# Mutating an antibody Fv against a BolA family regulator

Target, a BolA family transcriptional regulator from Pseudomonadota: MSARSDEIHHLLMQAFNPSALQVEDESWKHAGHTGAKESGGGHFVVHITAAKFSGKSRIACHRMVNQTLKDKFGPMIHALSIHTKAL

Starting Fv: VH: QVQLVESGPEMRKPGESLKISCKTSGYDFEWYDIAWVRQLPGKGLQWMGIIYLDESVTRYHPSVQGHVTMSTDSSLTTAYLQWSSLKASDTGIYYCARADSLELENYRFESWGQGTLVTVSS VL: DIQLTQSPDSLAVSLGERATINCKSSQSLLEEEYGKNNLAWYQHKSGQPPKLLFFWASIRASGVSDRFSGSGSGTDFTLTIDNLQAEDVALYYCQHSSSSHINFGQGTKLEIK

Co-folded model of the target and the binder:
């Protein structure tokens, strides 16, 4: 688990107090033929289960996650795959 | 390994029913939506619809709305595409694909079934 | 509805050369809040399922060679294949998705000259 994924995990724990949270750093999967990293941010996959998602559409849940992480896009997050569940 | 394995080729006559399947493995079925994409003879790829597993909602492309039914069985980790009355114009190759959600409601389709050939002729 | 038009419909390129495929959308695909363009590219070889090449126009999918690149913004997008190999013979599609709509371009056939 990378330092970047730890920070994302921390922010989401604080914002949502989730019952389940996984943050995966998949940056290595998106390197080109040479294996070189892309410059800038990484590629992450978030799986999050939280009571705050109850009664909300998927679009609304994804926007809540995006808003929590908004300042990290660019320098830390290049691409984010988001998966949400309500309790 | 993420895998989507579709049922085998089908031959039918117009007016007959058909249900094809897409068995998934290697991931948690309940986290990901399933889309169906077809290729008709002489045509490119055409999105047919997507099943929202967490909301039990299905969106259909207008060209197939009312003509096909998409469904899932979570206990079997399987998605289905079904016709109650096939037409000759349904002849084509049918793919299932796992939808990976991007930020803001956008989808990418990284994992695909191998395709099911459906032939409908008199 | 957003329409995607690819050009050319087909092209033939010599081994080792560069192939360029264009995709034009009827409306901007730019998500202004995030500065990202909602466009993906797929490769579809005969007898195989489609393979994702790029999403957000330029972000490389898993397992895609760095000979491929995606670029463009707004309404005009380009897939470039450098040092063309025989295994690159395929149909290529651009794709747009939103909460209400998923569309593919009409496809571009790439052959070896």
């Amino acid at each position: 688990m990378s330092a970047r994924s730890d920070e994302i995990h921390h922010l989401l724990m604080q914002a949502f107090n989730p019952s389940a949270l996984q943050v995966e750093d998949e940056s290595w999967k998106h390197a080109g033929h040479t294996g070189a990293k892309e410059s800038g941010g990484g590629h992450f996959v978030v799986h999050i289960t939280a009571a705050k998602f109850s009664g909300k559409s998927r679009i609304a849940c994804h926007r809540m996650v995006n808003q929590t992480l908004k300042d990290k896009f660019g320098p830390m997050i290049h691409a984010l795959s988001i998966h949400t569940k309500a309790l | 390994q993420v895998q989507l394995v579709e049922s085998g080729p089908e031959m039918r006559k117009p007016g007959e029913s058909l249900k094809i399947s897409c068995k998934t493995s290697g991931y948690d079925f309940e986290w990901y939506d399933i889309a169906w994409v077809r290729q008709l003879p002489g045509k490119g790829l055409q999105w047919m619809g997507i099943i929202y597993l967490d909301e039990s909602v299905t969106r259909y492309h207008p060209s197939v709305q009312g003509h096909v039914t998409m469904s899932t069985d979570s206990s079997l980790t399987t998605a289905y595409l079904q016709w109650s009355s096939l037409k000759a114009s349904d002849t084509g190759i049918y793919y299932c694909a796992r939808a990976d959600s991007l930020e803001l409601e956008n989808y990418r389709f990284e994992s695909w079934g191998q395709g099911t050939l459906v032939t409908v002729s008199s | 509805d957003i329409q995607l038009t690819q050009s050319p419909d087909s092209l033939a390129v010599s081994l080792g050369e560069r192939a360029t495929i264009n995709c034009k959308s009827s409306q901007s695909l730019l998500e202004e809040e995030y500065g990202k363009n909602n466009l993906a590219w797929y490769q579809h070889k005969s007898g195989q399922p489609p393979k994702l090449l790029f999403f957000w126009a330029s972000i490389r999918a898993s397992g895609v060679s760095d000979r491929f690149s995606g670029s463009g913004s707004g309404t005009d997008f380009t897939l470039t294949i450098d040092n063309l190999q025989a295994e690159d013979v395929a149909l290529y599609y651009c794709q747009h998705s939103s909460s209400s709509h998923i569309n593919f371009g009409q496809g571009t056939k790439l052959e070896i000259k």

Binder residues carry a VH or VL label and are numbered sequentially along each chain; unlabelled residues are the target's. The starting Fv covers strand residues His47 and Ala79 to Lys85, a helical face including Arg58, Ile59 and Asn66, and a patch around Lys29 and His30. All structures and effects on binding are computed predictions, not measurements.

## Step 1

With VH p.Glu103Gln + p.Glu105Trp included, the binder is predicted to underperform the starting design. VH Glu103 ordinarily lies against Phe73 and hydrogen-bonds to the Leu80 backbone, while VH Glu105 touches Ile59. The variant has no reliable pose to show which change matters.

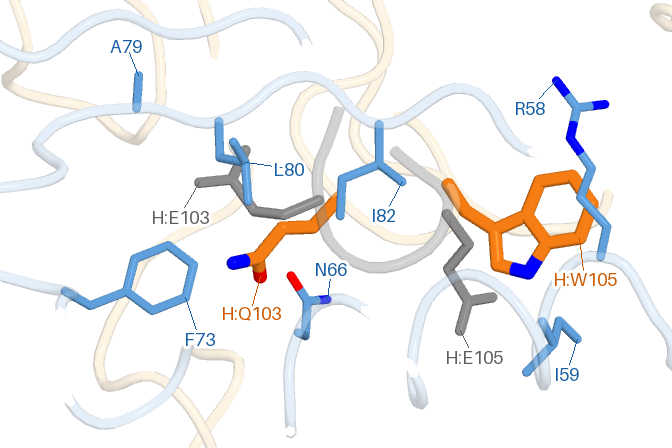
VH p.Glu103Gln + p.Glu105Trp near Ile59, Phe73 and Leu80, with old side chains gray, new ones orange and target residues blue. These views use one predicted model apiece and draw its polar contacts as dashes; the text goes by what most predictions agree on, which may be fewer bonds.

## Step 2

In the VH p.Trp31Tyr + p.Tyr52Phe + p.Ser101Thr variant, the predicted hold on the target is much stronger. VH Tyr31 keeps the tryptophan's packing on His47, Ile48 and His83 to Lys85, and adds a hydrogen bond to Thr49, plausibly through its hydroxyl. VH Thr101 retains the backbone pairing with Ile82 and reaches His62, while VH Phe52 lets go of Arg58. The credit cannot be divided, and all three enter the working design.

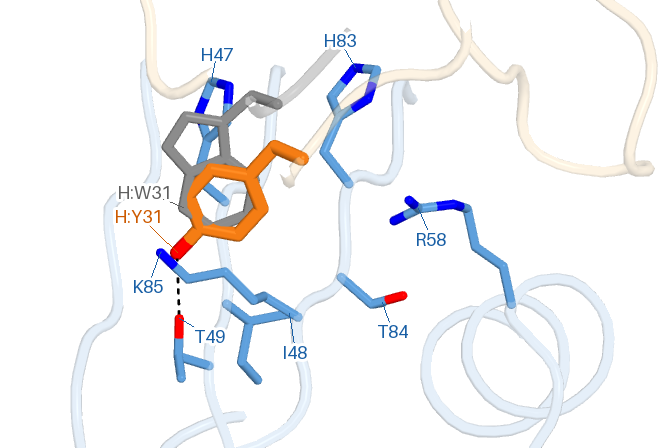
VH p.Trp31Tyr beside His47, Thr49 and His83.

## Step 3

Introduced into the working design, VH p.Tyr31Trp + p.Phe52Glu + p.Thr101Ser produces a predicted loss in binding. VH Trp31 lacks the Thr49 bond and Ile48 contact, and VH Ser101 only grazes Ile82. VH Glu52 meets Arg58, apparently without making up the difference.

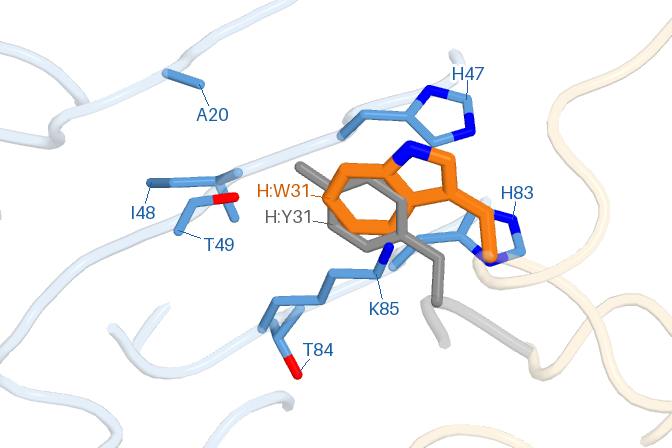
VH p.Tyr31Trp beside Ile48, Thr49 and His83.

## Step 4

VH p.Glu55Asp + p.Thr101Ser + p.Glu103Ala is predicted to make a much weaker binder, with no dependable pose. The shortened side chains previously touched Ser57, His62 and Phe73, respectively. Alanine also removes the carboxylate, which may help secure CDR-H3 at Leu80.

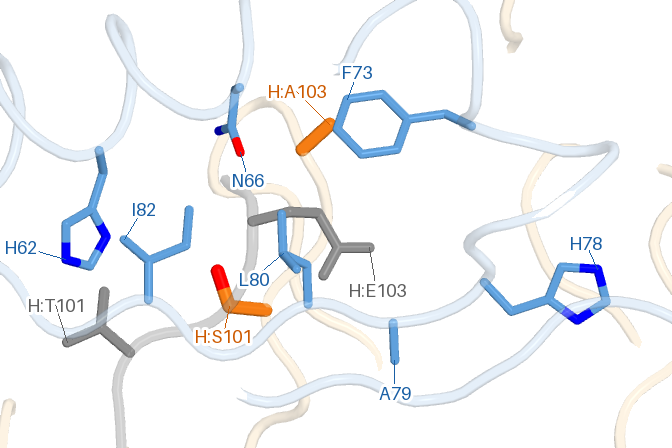
VH p.Glu103Ala + p.Thr101Ser near His62, Phe73, Leu80 and Ile82.

## Step 5

As long as VH p.Glu103Ile + VL p.Ala61Tyr is included, the binder is expected to fall far behind the working design. Isoleucine offers no side-chain hydrogen bond to Leu80, and tyrosine adds bulk where alanine only brushed Lys29 and His30. With the pose uncertain, either could be responsible.

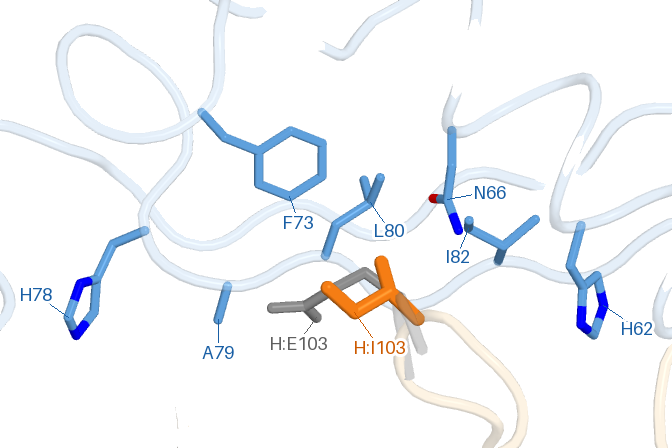
VH p.Glu103Ile near Phe73 and Leu80.

## Step 6

In the VH p.Tyr32Phe + p.Asp100Asn + VL p.Ser99Lys variant, the modelled hold is much weaker. No convincing pose emerges. Phenylalanine lacks the hydroxyl that likely bonds VH Tyr32 to His47. The other mutations, near His83 and Ile59, make the binder more positive, which may suit this arginine-bearing site poorly.

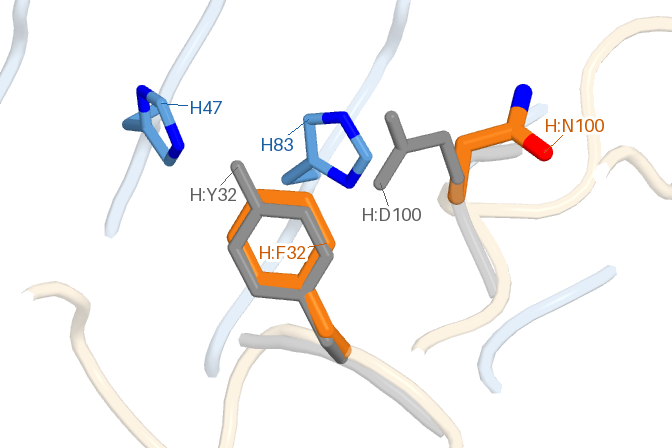
VH p.Tyr32Phe + p.Asp100Asn near His47 and His83, with the variant laid onto the earlier design's pose.

## Step 7

Adding VH p.Glu105Trp + VL p.Ala61Glu produces a predicted gain in binding, and both are carried forward. VH Trp105 gives up a salt bridge with Arg63 and spreads across Arg58, Ile59 and His62, a surface that plausibly suits a broad ring. VL Glu61 stays at the margin of Lys29 and His30. This casts suspicion on VH Gln103 in step 1, although the background differs.

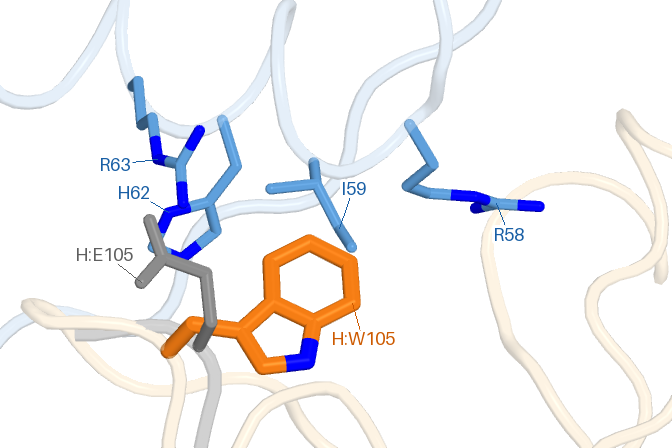
VH p.Glu105Trp beside Arg58, Ile59, His62 and Arg63.

## Step 8

As a variant of the working design, VH p.Glu30Gly + p.Val57Glu + p.Asp100Lys is a much weaker predicted binder, without a trustworthy pose. VH Glu30 bonded to Arg58 through its backbone, which glycine may loosen. VH Val57 had no lasting contact, and VH Lys100 reverses a charge near His83.

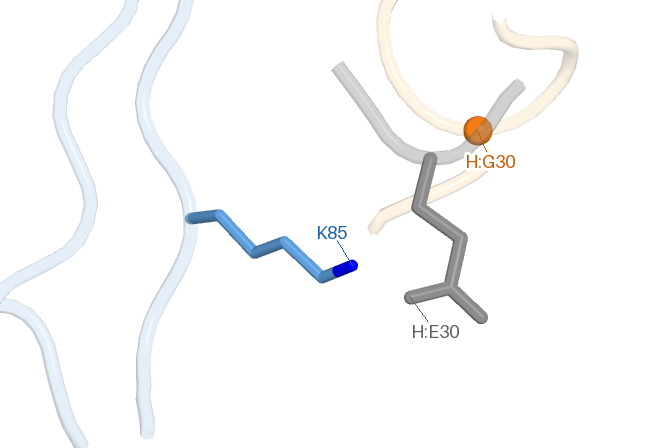
VH p.Glu30Gly near Lys85.

## Step 9

With VH p.Thr101Ala + VL p.Ser62Gly, the binder is predicted to track the working design closely, and neither mutation is kept. VH Ala101 loses threonine's side-chain bond to Ile82 but preserves the backbone pairing. VL Gly62 trades packing on Lys29 for a backbone hydrogen bond. Main-chain contacts may be sufficient here, or the changes may cancel.

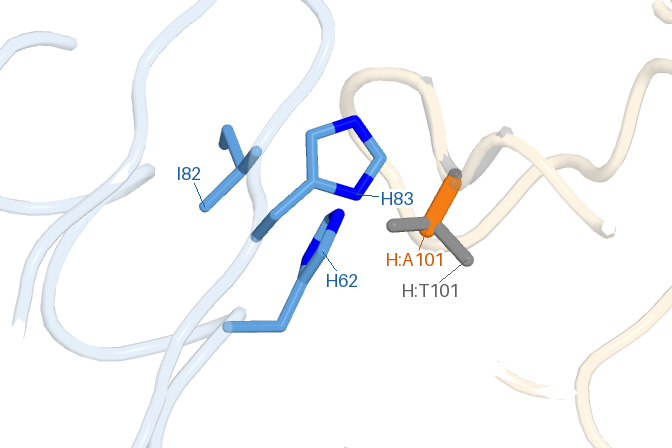
VH p.Thr101Ala beside His62, Ile82 and His83.

## Step 10

In the VH p.Leu104Ile + VL p.Ser99Glu variant, the computed hold is stronger, and both join the working design. VL Glu99 keeps the Ile59 contact and forms a salt bridge with Arg63, which lost its acidic partner in step 7. That is the likelier source of the gain, since VH Ile104 only skims His62. However, neighbouring VH Glu103 also gains contacts with Asn66 and Leu80.

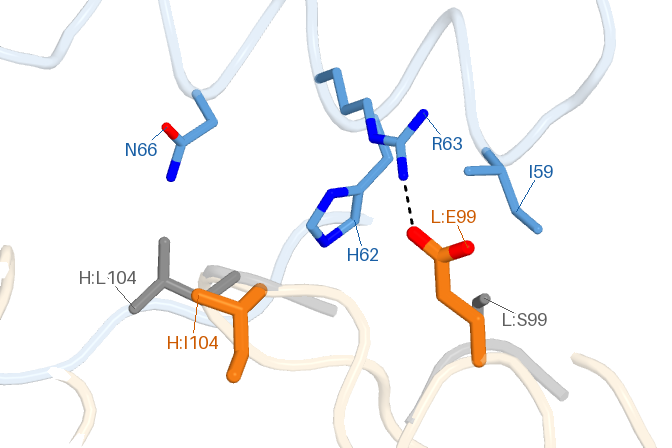
VL p.Ser99Glu + VH p.Leu104Ile near Ile59, His62 and Arg63.

## Step 11

Introducing VH p.Glu103Gln + p.Tyr107Gln produces a large predicted loss in binding. The Fv adopts a different pose, in which VH Gln103 touches Asn66 and Phe73 but no longer bonds to Leu80. VH position 107 has no stable target contact before or after, so any effect there is probably indirect.

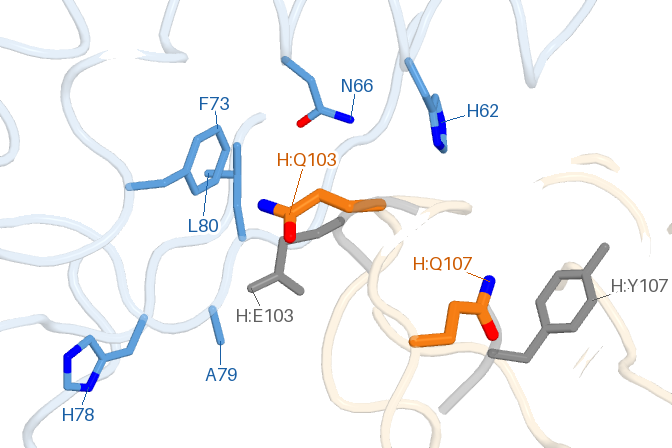
VH p.Glu103Gln + p.Tyr107Gln, with Asn66, Phe73 and Leu80.

## Step 12

VH p.Glu103Gln + VL p.Ser62Ile is expected to be a much weaker binder. Yet VH Gln103 keeps glutamate's contacts except Ala79, and VL Ile62 still rests on Lys29. Minor losses at Ser81 and His30 hardly explain the drop; the missing charge or the branched VL side chain may matter.

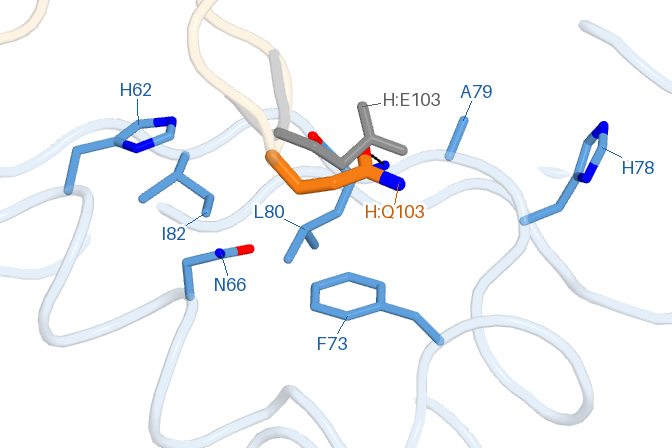
VH p.Glu103Gln beside Phe73, Ala79 and Leu80.

## Step 13

Once VH p.Asp28Thr + p.Arg108Lys is included, the binder is predicted to underperform badly, and its pose is unresolved. Threonine cannot replace the salt bridge from VH Asp28 to Lys85. VH Arg108 only grazed Glu26 and Ser81, though it might support the shape of CDR-H3.

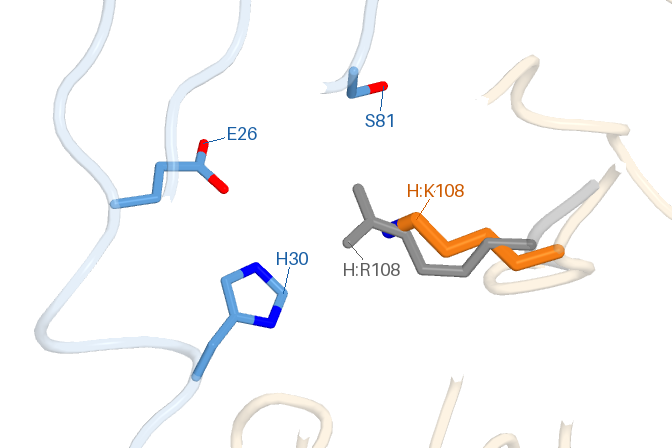
VH p.Arg108Lys near Glu26, His30 and Ser81.

## Step 14

In the VH p.Leu102Ser + VL p.Tyr34Thr variant, the predicted hold is far weaker, with no reliable pose. VH Leu102 packed on Ser81 and bonded to His62 through its backbone; VL Tyr34 bonded to Asn66 and lay against Phe73. Small polar replacements probably leave these surfaces uncovered.

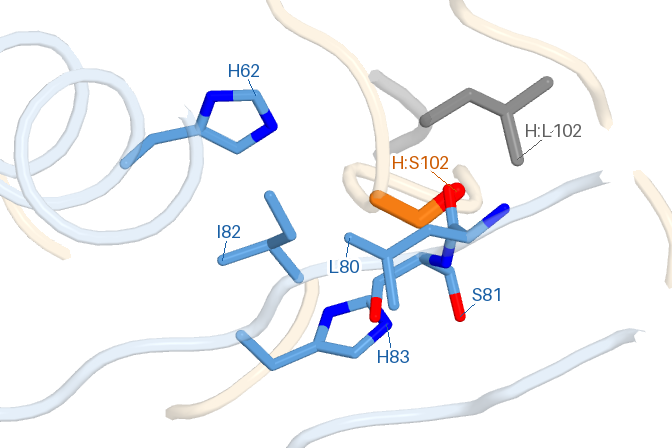
VH p.Leu102Ser near His62 and Ser81, with the variant laid onto the earlier design's pose.

## Step 15

Placed in the working design, VH p.Asp54Tyr + p.Arg108Tyr produces a large computed loss in binding. VH Tyr54 trades aspartate's bond to the Arg58 backbone for bonds to the Phe53 and Lys56 backbones, while VH Tyr108 makes no persistent contact. CDR-H3 loses its hydrogen bonds to Ile82 and His62, which may outweigh the new contacts.

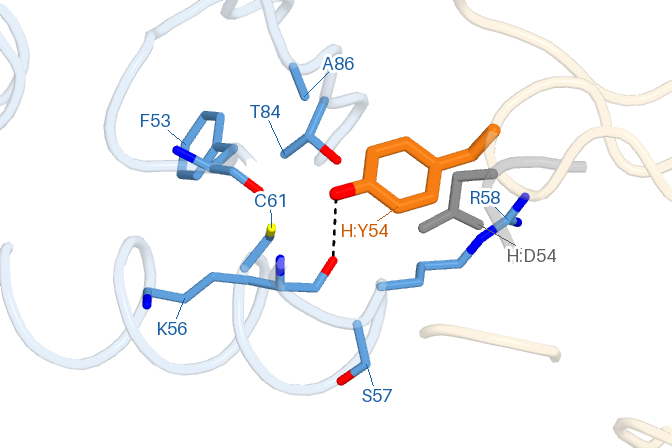
VH p.Asp54Tyr beside Phe53, Lys56 and Arg58.

## Step 16

VH p.Asp100Lys + p.Glu103Gln + VL p.Glu33Arg is modelled as a much weaker binder, with no settled pose. Of the original residues, only VH Glu103 is firmly engaged, around Leu80. Every mutation removes an acid, so repulsion from the site's basic residues is a possible cause.

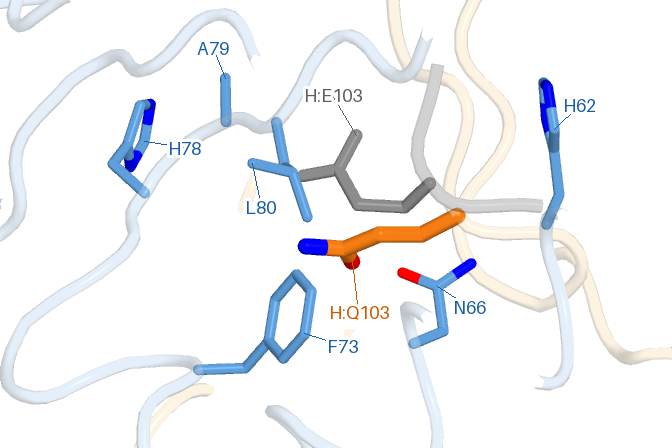
VH p.Glu103Gln near Asn66, Phe73 and Leu80.

## Step 17

With VH p.Tyr31Ala + VL p.Ser62Val included, the binder is predicted to trail the working design by a wide margin. VH Ala31 makes only a backbone bond to His83, losing tyrosine's broad packing and Thr49 bond. Nearby links from VH Asp28 to Lys85 and VH Tyr32 to His47 also go. VL Val62 still touches Lys29, so the missing ring is the likelier cause.

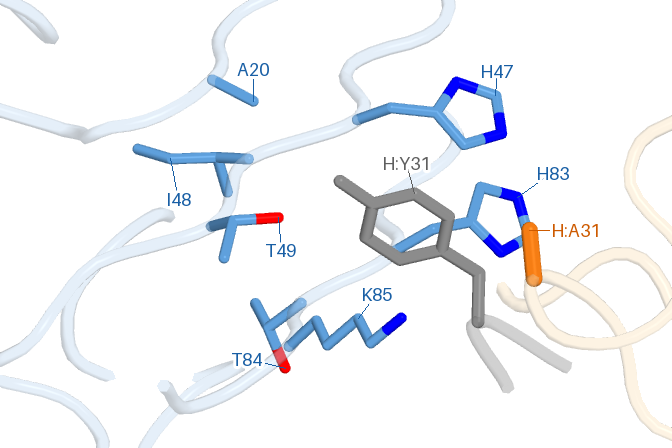
VH p.Tyr31Ala beside His47, Thr49, His83 and Lys85.

## Step 18

In the VH p.Val57Glu + p.Glu103Gln + VL p.Ser62Ile variant, the predicted hold is much weaker. VH Glu57 finds no partner, VH Gln103 keeps its contacts, and VL Ile62 additionally reaches Trp28. Hydrogen bonds from VL Tyr34 to Asn66, VL Lys36 to His78 and the VH Thr101 side chain to Ile82 disappear, suggesting a poorer fit around the mutations.

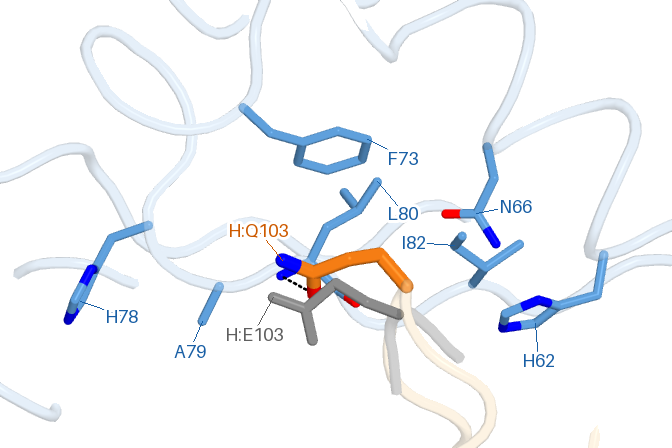
VH p.Glu103Gln beside Asn66, His78 and Leu80.

## The final design and what the target wants

The best design is the one from step 10, predicted to bind far better than the start, with a confidently modelled interface. It carries VH p.Trp31Tyr + p.Tyr52Phe + p.Ser101Thr + p.Leu104Ile + p.Glu105Trp + VL p.Ala61Glu + p.Ser99Glu.

Final Fv: VH: QVQLVESGPEMRKPGESLKISCKTSGYDFEYYDIAWVRQLPGKGLQWMGIIFLDESVTRYHPSVQGHVTMSTDSSLTTAYLQWSSLKASDTGIYYCARADTLEIWNYRFESWGQGTLVTVSS VL: DIQLTQSPDSLAVSLGERATINCKSSQSLLEEEYGKNNLAWYQHKSGQPPKLLFFWASIRESGVSDRFSGSGSGTDFTLTIDNLQAEDVALYYCQHSSESHINFGQGTKLEIK

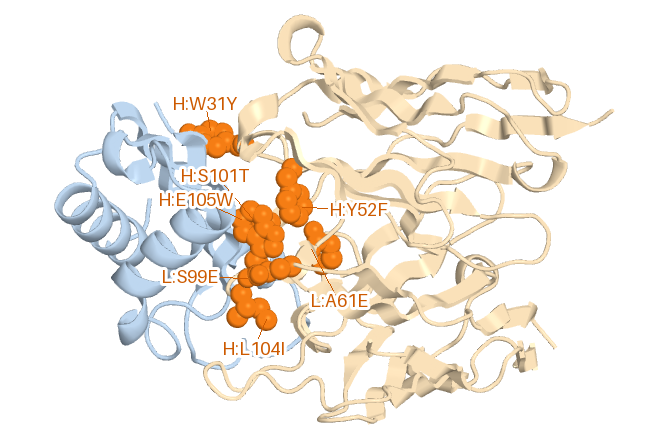
The final complex, with the target pale blue, the binder pale orange and side chains that differ from the start as orange spheres.

The predictions favor aromatic cover on both the strands and the helix: tyrosine at VH 31, packing from His47 to Lys85 and bonding to Thr49, and tryptophan at VH 105 over Arg58, Ile59 and His62. Between them, CDR-H3 pairs its backbone with Ile82 and Leu80. Threonine or alanine serves at VH 101, whereas every variant replacing glutamate at VH 103 fares worse. The predictions also favor acids facing the target's basic residues: VH Asp28 at Lys85, VH Asp33 and Asp54 at Arg58, and VL Glu99 at Arg63.

They disfavor added positive charge, branched side chains at VL 62, and replacing VH Tyr32, Asp100, Leu102, Arg108 or VL Tyr34. Because every step combines mutations, these preferences remain inferences about individual positions.